# Refining a minibinder against YbaB

The target is the DNA-binding protein YbaB from Micromonospora.

Target sequence: MDNSQELDRALRMSQELQRKAEAFQSRLSEVTGQGSDDSGLVQVSVGLSGGLSDVYVDPRAMRLASQDLADAFKHAHQAATQDMQNRLMEAQREAFGDDLLSGMLDGSRSPDELLGDMRRTTEAGLDASLDEIERLRRRLS

Starting binder sequence: SDDEDDEGLTPEEREEKRRRRRERINKVKVLLREWIEELSKLIDSFEKAGLQEPAQIAKIALLVAKATLQVLSNL

This is the structural model for those sequences.
């Protein structure tokens, strides 16, 4: 059995995952969502806080009654918020895989199942690493 | 004719679905905060014991948990 090769593979996989997680954290700071009303006259961008980061109002929108313009903003903001949330989910899937959050969000997977899987995955990796260390210590003794 | 296909829920049904989704998100956030605290303690213990490989594994799990918490906090 070549335990050194398995340890090297595990270390390289861990380093790759760490780089992906750090890239994801960096990408989070840049995430924005964009959206518009149905007619495209109001366009907004939203950051992670939910606040407006940019607003464009087409000159034709200034012909709307004030309530219609307000409704256009609400719709544009709702669309931008949904786009921002979709981009967050996409970034998470790209970094960590498809199945971490989607089932919990659609209700097919409970919060306890999600956390249980995360804990089990981590604990299995820790147990494997500790077992390998113990095997190496026995060889050296 | 009125369209009741994929969005055929009443406003009340749609609002209840959104509320239940919010409850699931909030519960995951609580569980994640507890898990993050546990991982932080494990990392400290592993580093003090000189066990760098287990510490690295726990750090990766911590980063994933924190990233997940960040995403859920913005939904």
């Amino acid at each position: 059995m070549d335990n050194s090769q398995e340890l090297d593979r595990a270390l390289r996989m861990s380093q790759e995952l760490q780089r992906k997680a750090e890239a994801f954290q960096s990408r989070l700071s840049e995430v924005t969502g964009q959206g518009s009303d149905d007619s495209g006259l109001v366009q907004v961008s939203v950051g992670l806080s939910g606040g407006l980061s940019d607003v464009y109002v087409d000159p034709r929108a200034m012909r709307l009654a004030s309530q219609d313009l307000a409704d256009a903003f609400k719709h544009a903001h709702q669309a931008a918020t949904q786009d921002m949330q979709n981009r967050l989910m996409e970034a998470q899937r790209e970094a960590f895989g498809d199945d971490l959050l989607s089932g919990m969000l659609d209700g097919s997977r409970s919060p306890d199942e999600l956390l249980g899987d995360m804990r089990r995955t981590t604990e299995a990796g820790l147990d494997a690493s500790l077992d390998e260390i113990e095997r190496l210590r026995r060889r050296l003794s | 004719s009125d369209d009741e296909d994929d969005e055929g829920l009443t406003p009340e049904e749609r609002e209840e679905k959104r509320r239940r989704r919010r409850e699931r998100i909030n519960k995951v956030k609580v569980l994640l905060r507890e898990w993050i605290e546990e991982l932080s303690k494990l990392i400290d213990s592993f580093e003090k014991a000189g066990l760098q490989e287990p510490a690295q594994i726990a750090k990766i799990a911590l980063l994933v948990a924190k990233a997940t918490l960040q995403v859920l906090s913005n939904l």

All structures and binding outcomes here are computational predictions, not measurements.

## 1. p.Trp35Arg

The first design carried p.Trp35Arg in the binder's first helix and ranked far lower than the starting sequence. Trp35 had rested against target Leu115, Arg119 and Thr122; with arginine, the binder could not be placed reliably on the target. Replacing a broad aromatic surface with a positive charge beside target Arg119 probably cost packing and added repulsion. The starting design remained the current lead.

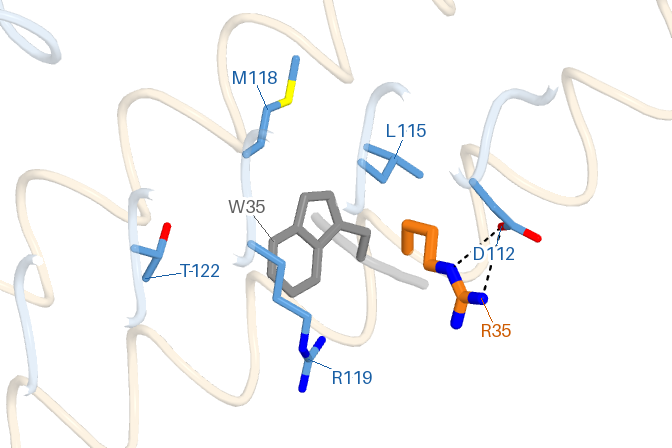
The p.Trp35Arg change, with the old side chain gray, the new one orange, and target residues including Leu115, Arg119 and Thr122 blue. The close-ups each come from a single predicted structure, whose polar contacts are dashed; the text counts only contacts that most of the models share.

## 2. p.Val28Phe and p.Ile60Thr

With p.Val28Phe in the first helix and p.Ile60Thr in the second, the modelled interface improved. Binder Phe28 kept valine's contacts with target Met104, Pro111 and Leu114 and extended to Leu101 and Leu115. Binder Thr60 stayed against target Ser14, Leu17 and Gln18, while its hydroxyl added hydrogen bonding to Ser14. Either the broader hydrophobic contact or the polar pairing could explain the gain. Both changes were carried forward in the new current lead.

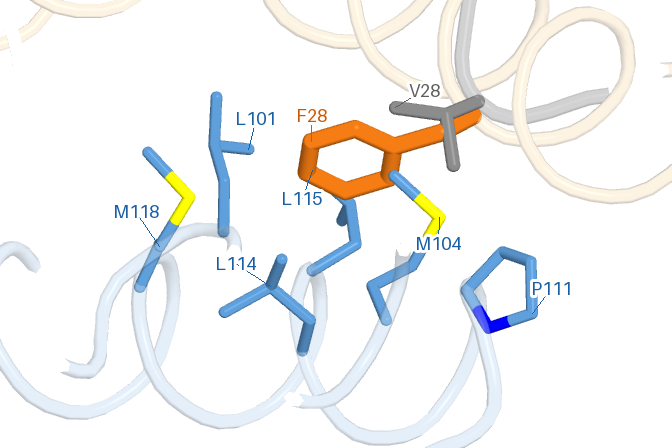
The p.Val28Phe change among target Leu101, Met104, Pro111, Leu114 and Leu115.

## 3. p.Leu51Met and p.Gln56Thr

Combining p.Leu51Met in the connecting loop with p.Gln56Thr in the second helix left the ranking about level. Methionine touched target Ile133 as leucine had. Binder position 56 traded a hydrogen bond to target Gln18 for contact with Leu11, perhaps an even exchange. Neither change was kept.

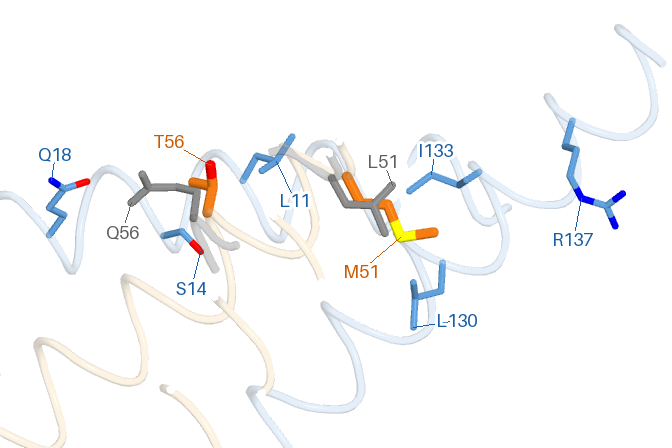
The p.Leu51Met and p.Gln56Thr changes with target Leu11, Gln18 and Ile133.

## 4. p.Leu51Phe, p.Glu53His and p.Asn74His

A design with p.Leu51Phe, p.Glu53His and p.Asn74His was expected to be a stronger binder than the current lead. In the binder's loop, Phe51 reached beyond target Ile133 to Leu130 and Arg137. At opposite ends of the second helix, binder His53 preserved contact with target Leu11, and binder His74 stayed against target Leu48 and Leu88 but lost asparagine's hydrogen bond to the Ser49 backbone.

The ring's wider coverage at position 51 is a plausible cause, although no change was tested alone. All three entered the current lead.

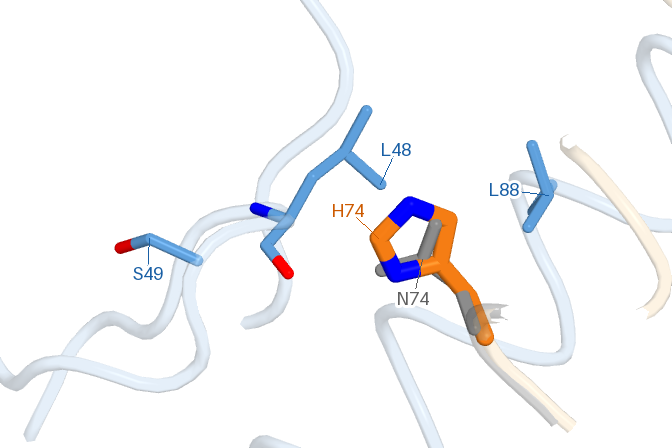
The p.Asn74His change beside target Leu48, Ser49 and Leu88.

## 5. p.Ala67Leu

The single change p.Ala67Leu, in the second helix, was computed to be favorable. Alanine had touched target Phe24 and Phe96, whereas leucine lay along the target helix at Ala21, Phe24 and Gln25. Elsewhere, binder Thr60 gained a hydrogen bond to target Gln18, and binder Gln70 lost contact with target Leu28. The larger hydrophobic side chain probably filled space that alanine left open. This design became the current lead.

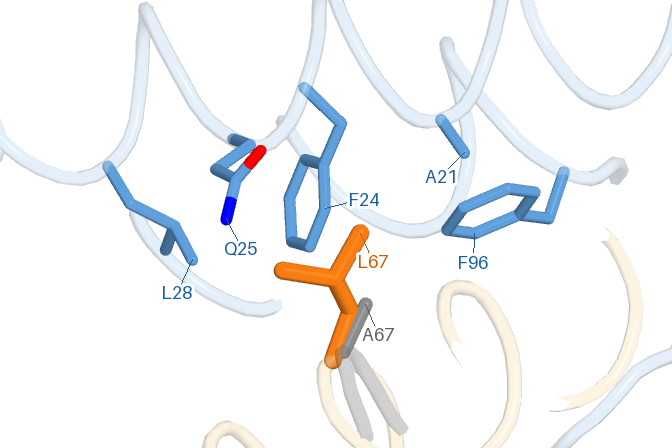
The p.Ala67Leu change near target Ala21, Phe24, Gln25 and Phe96.

## 6. p.Phe28Leu

After p.Phe28Leu, the design ranked about the same as the current lead. Leucine retained target Met104, Pro111 and Leu114 but no longer reached Leu101 or Leu115, suggesting that the ring's extra reach contributed little. The binder kept Phe28.

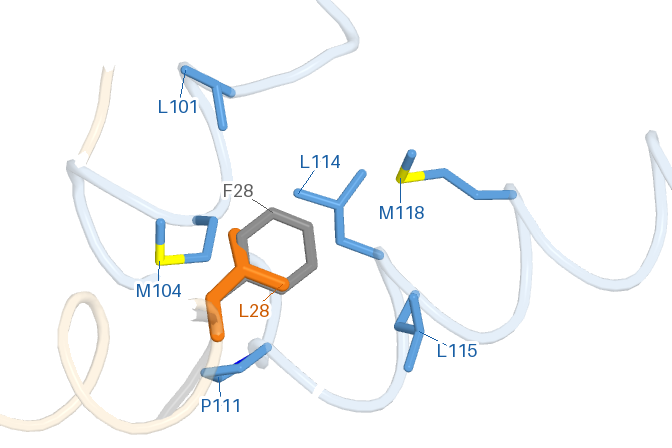
The p.Phe28Leu change facing target Leu101, Met104, Pro111, Leu114 and Leu115.

## 7. p.Phe28Val and p.Trp35Lys

When p.Phe28Val was paired with p.Trp35Lys, the modelled interface deteriorated sharply. Binder Val28 touched only target Met104 and Pro111, and binder Lys35 kept target Leu115 while losing Arg119 and Thr122. Binder Arg24 also lost its hydrogen bond to the target Leu105 backbone.

As in design 1, a positive side chain had replaced tryptophan near a target arginine. That made position 35 the likelier cause, though this design alone could not separate the changes. Both were discarded.

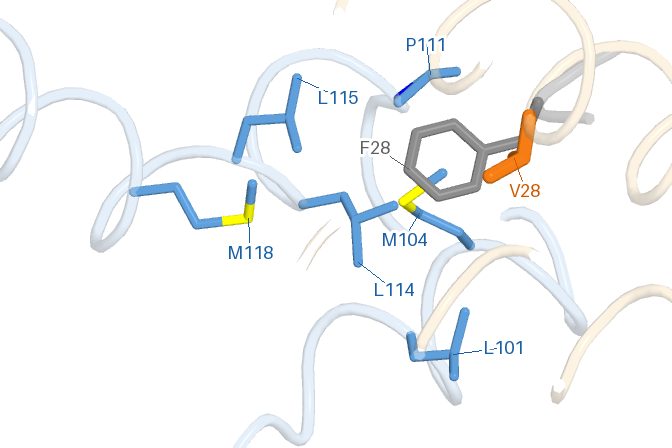
The p.Phe28Val change with target Met104, Pro111 and their neighbors.

## 8. p.Leu72Val

Near the end of the second helix, p.Leu72Val was computed to be roughly neutral. The shorter side chain still reached target Leu101, which may explain the tolerance. Binder Val71 lost contact with target Leu88 and Gln92, while binder His74 picked up target Met84. The current lead was unchanged.

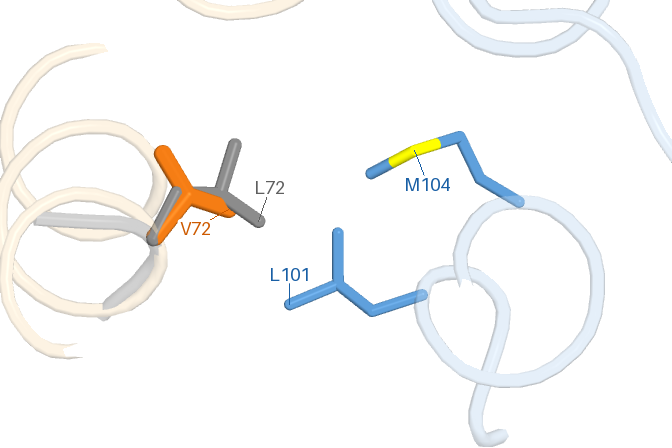
The p.Leu72Val change next to target Leu101 and Met104.

## 9. p.Phe28Val

On its own, p.Phe28Val made no clear difference to the ranking. Valine covered target Met104, Pro111 and Leu114, giving up Leu101 and Leu115. This pointed to p.Trp35Lys as the main problem in design 7. It also hinted that p.Ile60Thr mattered more in design 2, although the surrounding sequence had since changed. Phe28 stayed in the current lead.

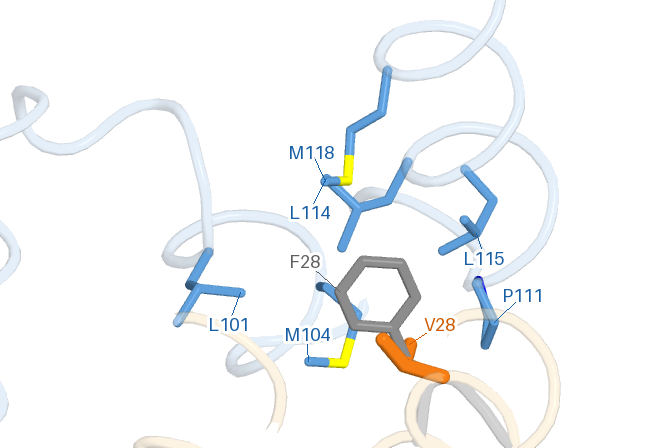
The p.Phe28Val change amid target Leu101, Met104, Pro111, Leu114 and Leu115.

## 10. p.Glu38Thr

The modelled interface was about as good with p.Glu38Thr in the first helix. Binder Glu38 had formed a salt bridge with target Arg119 while lying near the negatively charged Glu123; threonine made no consistent contact. Removing an attraction and a repulsion together may have balanced out. The change was not adopted.

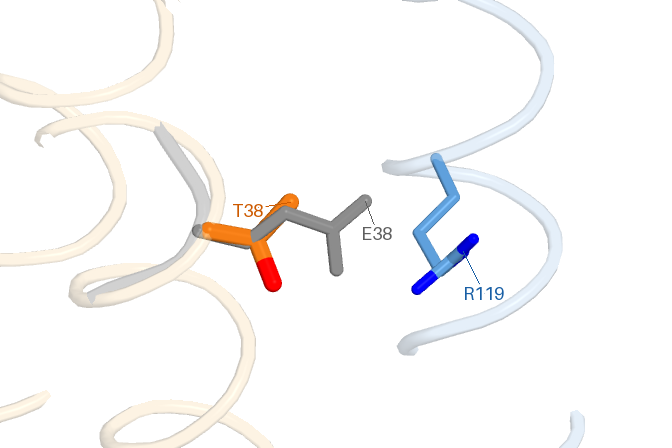
The p.Glu38Thr change beside target Arg119.

## 11. p.Arg24Gln, p.Ile57Ser and p.Leu67Tyr

Together, p.Arg24Gln, p.Ile57Ser and p.Leu67Tyr gave a design expected to be a much weaker binder. In the first helix, binder Gln24 lacked arginine's hydrogen bonds to the backbone of target Met104 and Leu105. In the second, binder Ser57 only grazed the target, where isoleucine had fitted against Leu11, Gly125 and Leu126.

Binder Tyr67 added contacts with target Leu28 and Phe96 and a hydrogen bond to Gln25. The losses may have outweighed these additions, or tyrosine itself may have fitted poorly. None of the changes was kept.

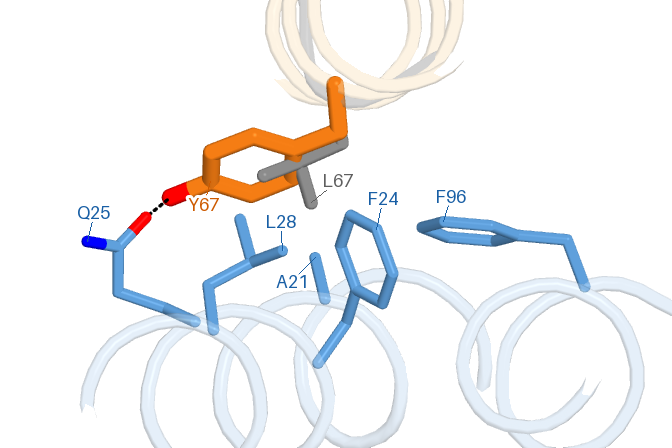
The p.Leu67Tyr change among target Ala21, Phe24, Gln25, Leu28 and Phe96.

## 12. p.Arg24Phe

The design carrying p.Arg24Phe ranked lower than the current lead. The new ring touched target Met104, Ser110, Pro111 and Leu114, but could not reproduce arginine's hydrogen bonds to the Met104 and Leu105 backbone. Binder Ile25 and Phe28 also lost contact with target Leu105 and Met104, respectively. Backbone carbonyls near a helix end often lack partners, so this site probably suits a hydrogen bond donor better than extra hydrophobic surface. The binder retained Arg24.

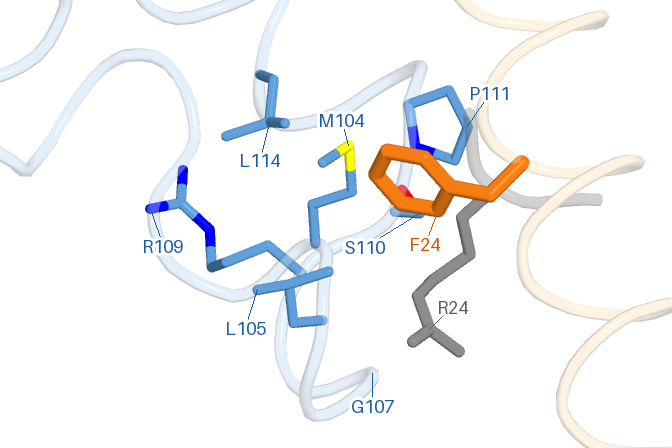
The p.Arg24Phe change near target Met104, Leu105, Ser110, Pro111 and Leu114.

## 13. p.Leu39Phe, p.Phe46Val and p.Ala58Val

The combination of p.Leu39Phe and p.Phe46Val in the first helix with p.Ala58Val in the second was computed to be unfavorable. Binder Phe39 settled against target Thr122 and Glu123, and binder Val58 against target Thr122 and Leu126. However, binder Val46 lost phenylalanine's hold on target Leu126 and Leu130, and binder Ile57 also parted from Leu126. Lost hydrophobic coverage or crowding by the enlarged residues could have been responsible. The design was set aside.

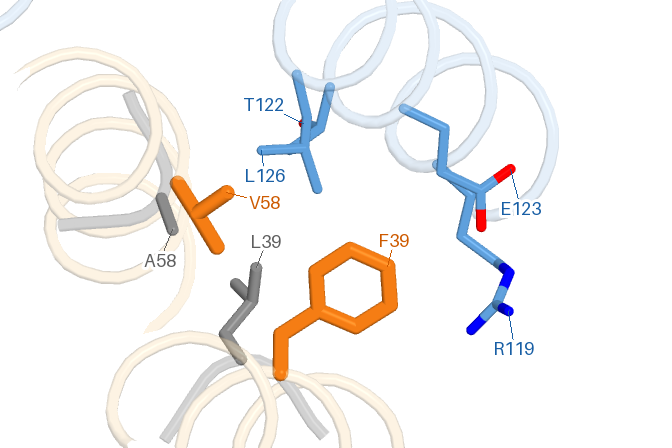
The p.Leu39Phe and p.Ala58Val changes with target Arg119, Thr122, Glu123 and Leu126.

## 14. p.Ile57Leu

The ranking held about steady with p.Ile57Leu. Leucine met the same target residues, Leu11, Gly125 and Leu126, suggesting that either branching pattern fits when size and hydrophobicity are preserved. The current lead kept Ile57.

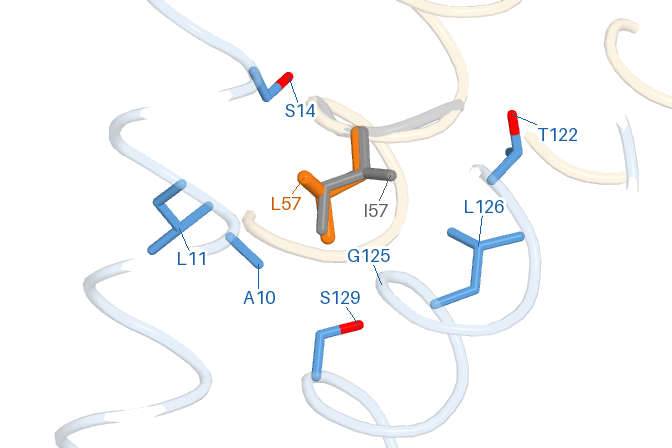
The p.Ile57Leu change near target Leu11, Gly125 and Leu126.

## 15. p.Arg24Thr, p.Leu31Glu and p.Leu67Tyr

With p.Arg24Thr, p.Leu31Glu and p.Leu67Tyr, the modelled interface deteriorated greatly. Binder Thr24 touched target Met104 and Pro111 but made none of arginine's backbone hydrogen bonds. Farther along the first helix, binder Leu31 had covered target Pro111, Asp112 and Leu115; glutamate kept the Leu115 contact but brought a negative charge close to Asp112. Binder Tyr67 again formed a hydrogen bond with target Gln25, while binder Thr60 lost its bond to target Gln18.

Missing hydrogen bonds and charge repulsion are plausible causes, and tyrosine's own effect remained unresolved. The changes were dropped.

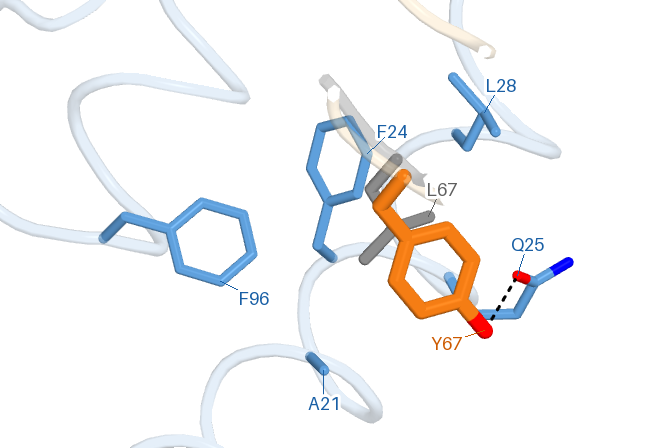
The p.Leu67Tyr change beside target Ala21, Phe24 and Gln25.

## 16. p.Phe28Ala

The p.Phe28Ala design was expected to bind about as well as the current lead. Alanine touched only target Met104, but binder Leu32 gained contact with target Leu115, and binder Leu72 with target Met104. These neighbors may have compensated for the missing ring. The change was not carried forward.

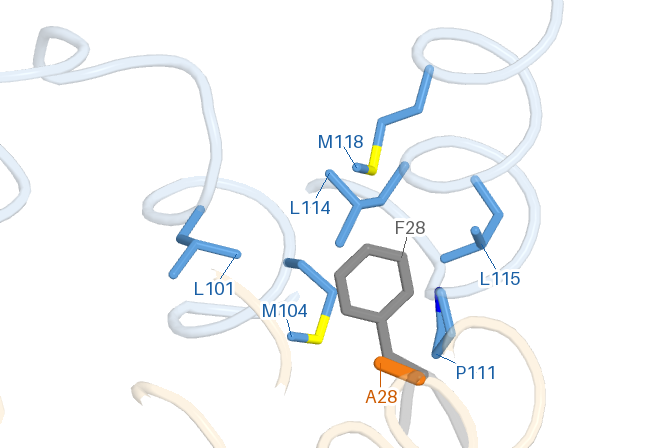
The p.Phe28Ala change with target Leu101, Met104, Pro111, Leu114 and Leu115.

## 17. p.Lys59His

In the second helix, p.Lys59His left the ranking essentially where it was. Both side chains made only glancing contact with target Gln18, so there was probably little to gain or lose. The current lead stood.

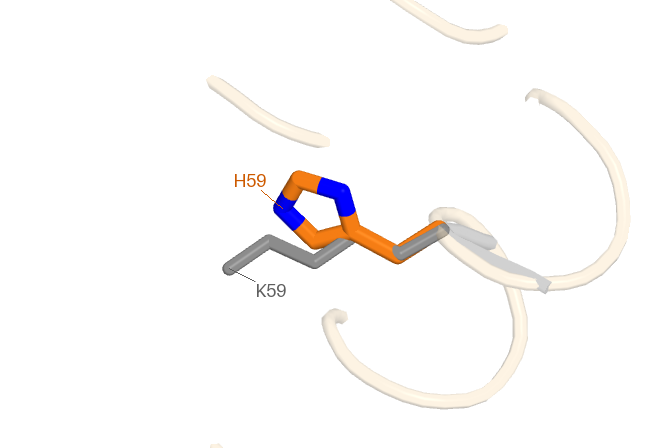
The p.Lys59His change, with no target residue near enough to be drawn.

## The best design and what the target wants

Design 5 was the best overall, ranking far higher than the start, with a confidently predicted interface. It carried p.Val28Phe, p.Leu51Phe, p.Glu53His, p.Ile60Thr, p.Ala67Leu and p.Asn74His.

Final binder sequence: SDDEDDEGLTPEEREEKRRRRRERINKFKVLLREWIEELSKLIDSFEKAGFQHPAQIAKTALLVAKLTLQVLSHL

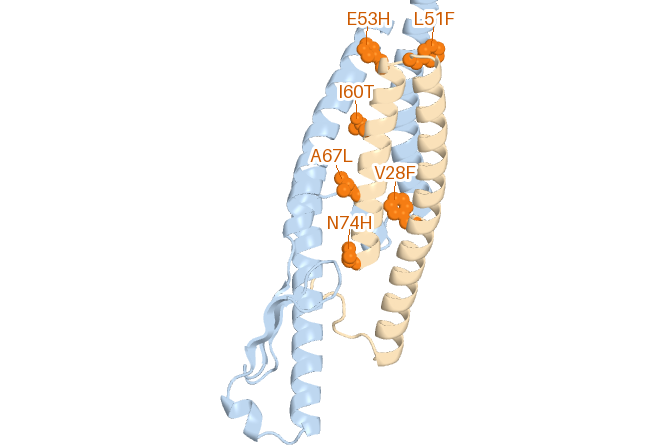
The whole final complex, with the target pale blue, the binder pale orange, and side chains that differ from the start as orange spheres.

The predictions favor hydrophobic contact along both binder helices, supported by well-placed hydrogen bonds. On the first helix, they favor Arg24 as a donor to the backbone of target Met104 and Leu105, and the large aromatic Trp35 against target Leu115, Arg119 and Thr122. On the second, Leu67 against target Ala21, Phe24 and Gln25 was the only gain traced to a single change.

Evidence from combined changes is less certain, but supports binder Leu31 beside target Leu115, binder Phe46 and Phe51 over the target's Leu126 to Ile133 stretch, isoleucine or leucine at binder position 57, and the small hydroxyl-bearing Thr60 facing target Ser14 and Gln18. Binder position 28 accepted nonpolar residues from alanine to phenylalanine, and positions 38, 59 and 72 tolerated the changes tried.

The predictions argue against a positive charge at binder position 35 or loss of the arginine at 24. More tentatively, they disfavor a negative charge at 31 and small side chains at 46 or 57.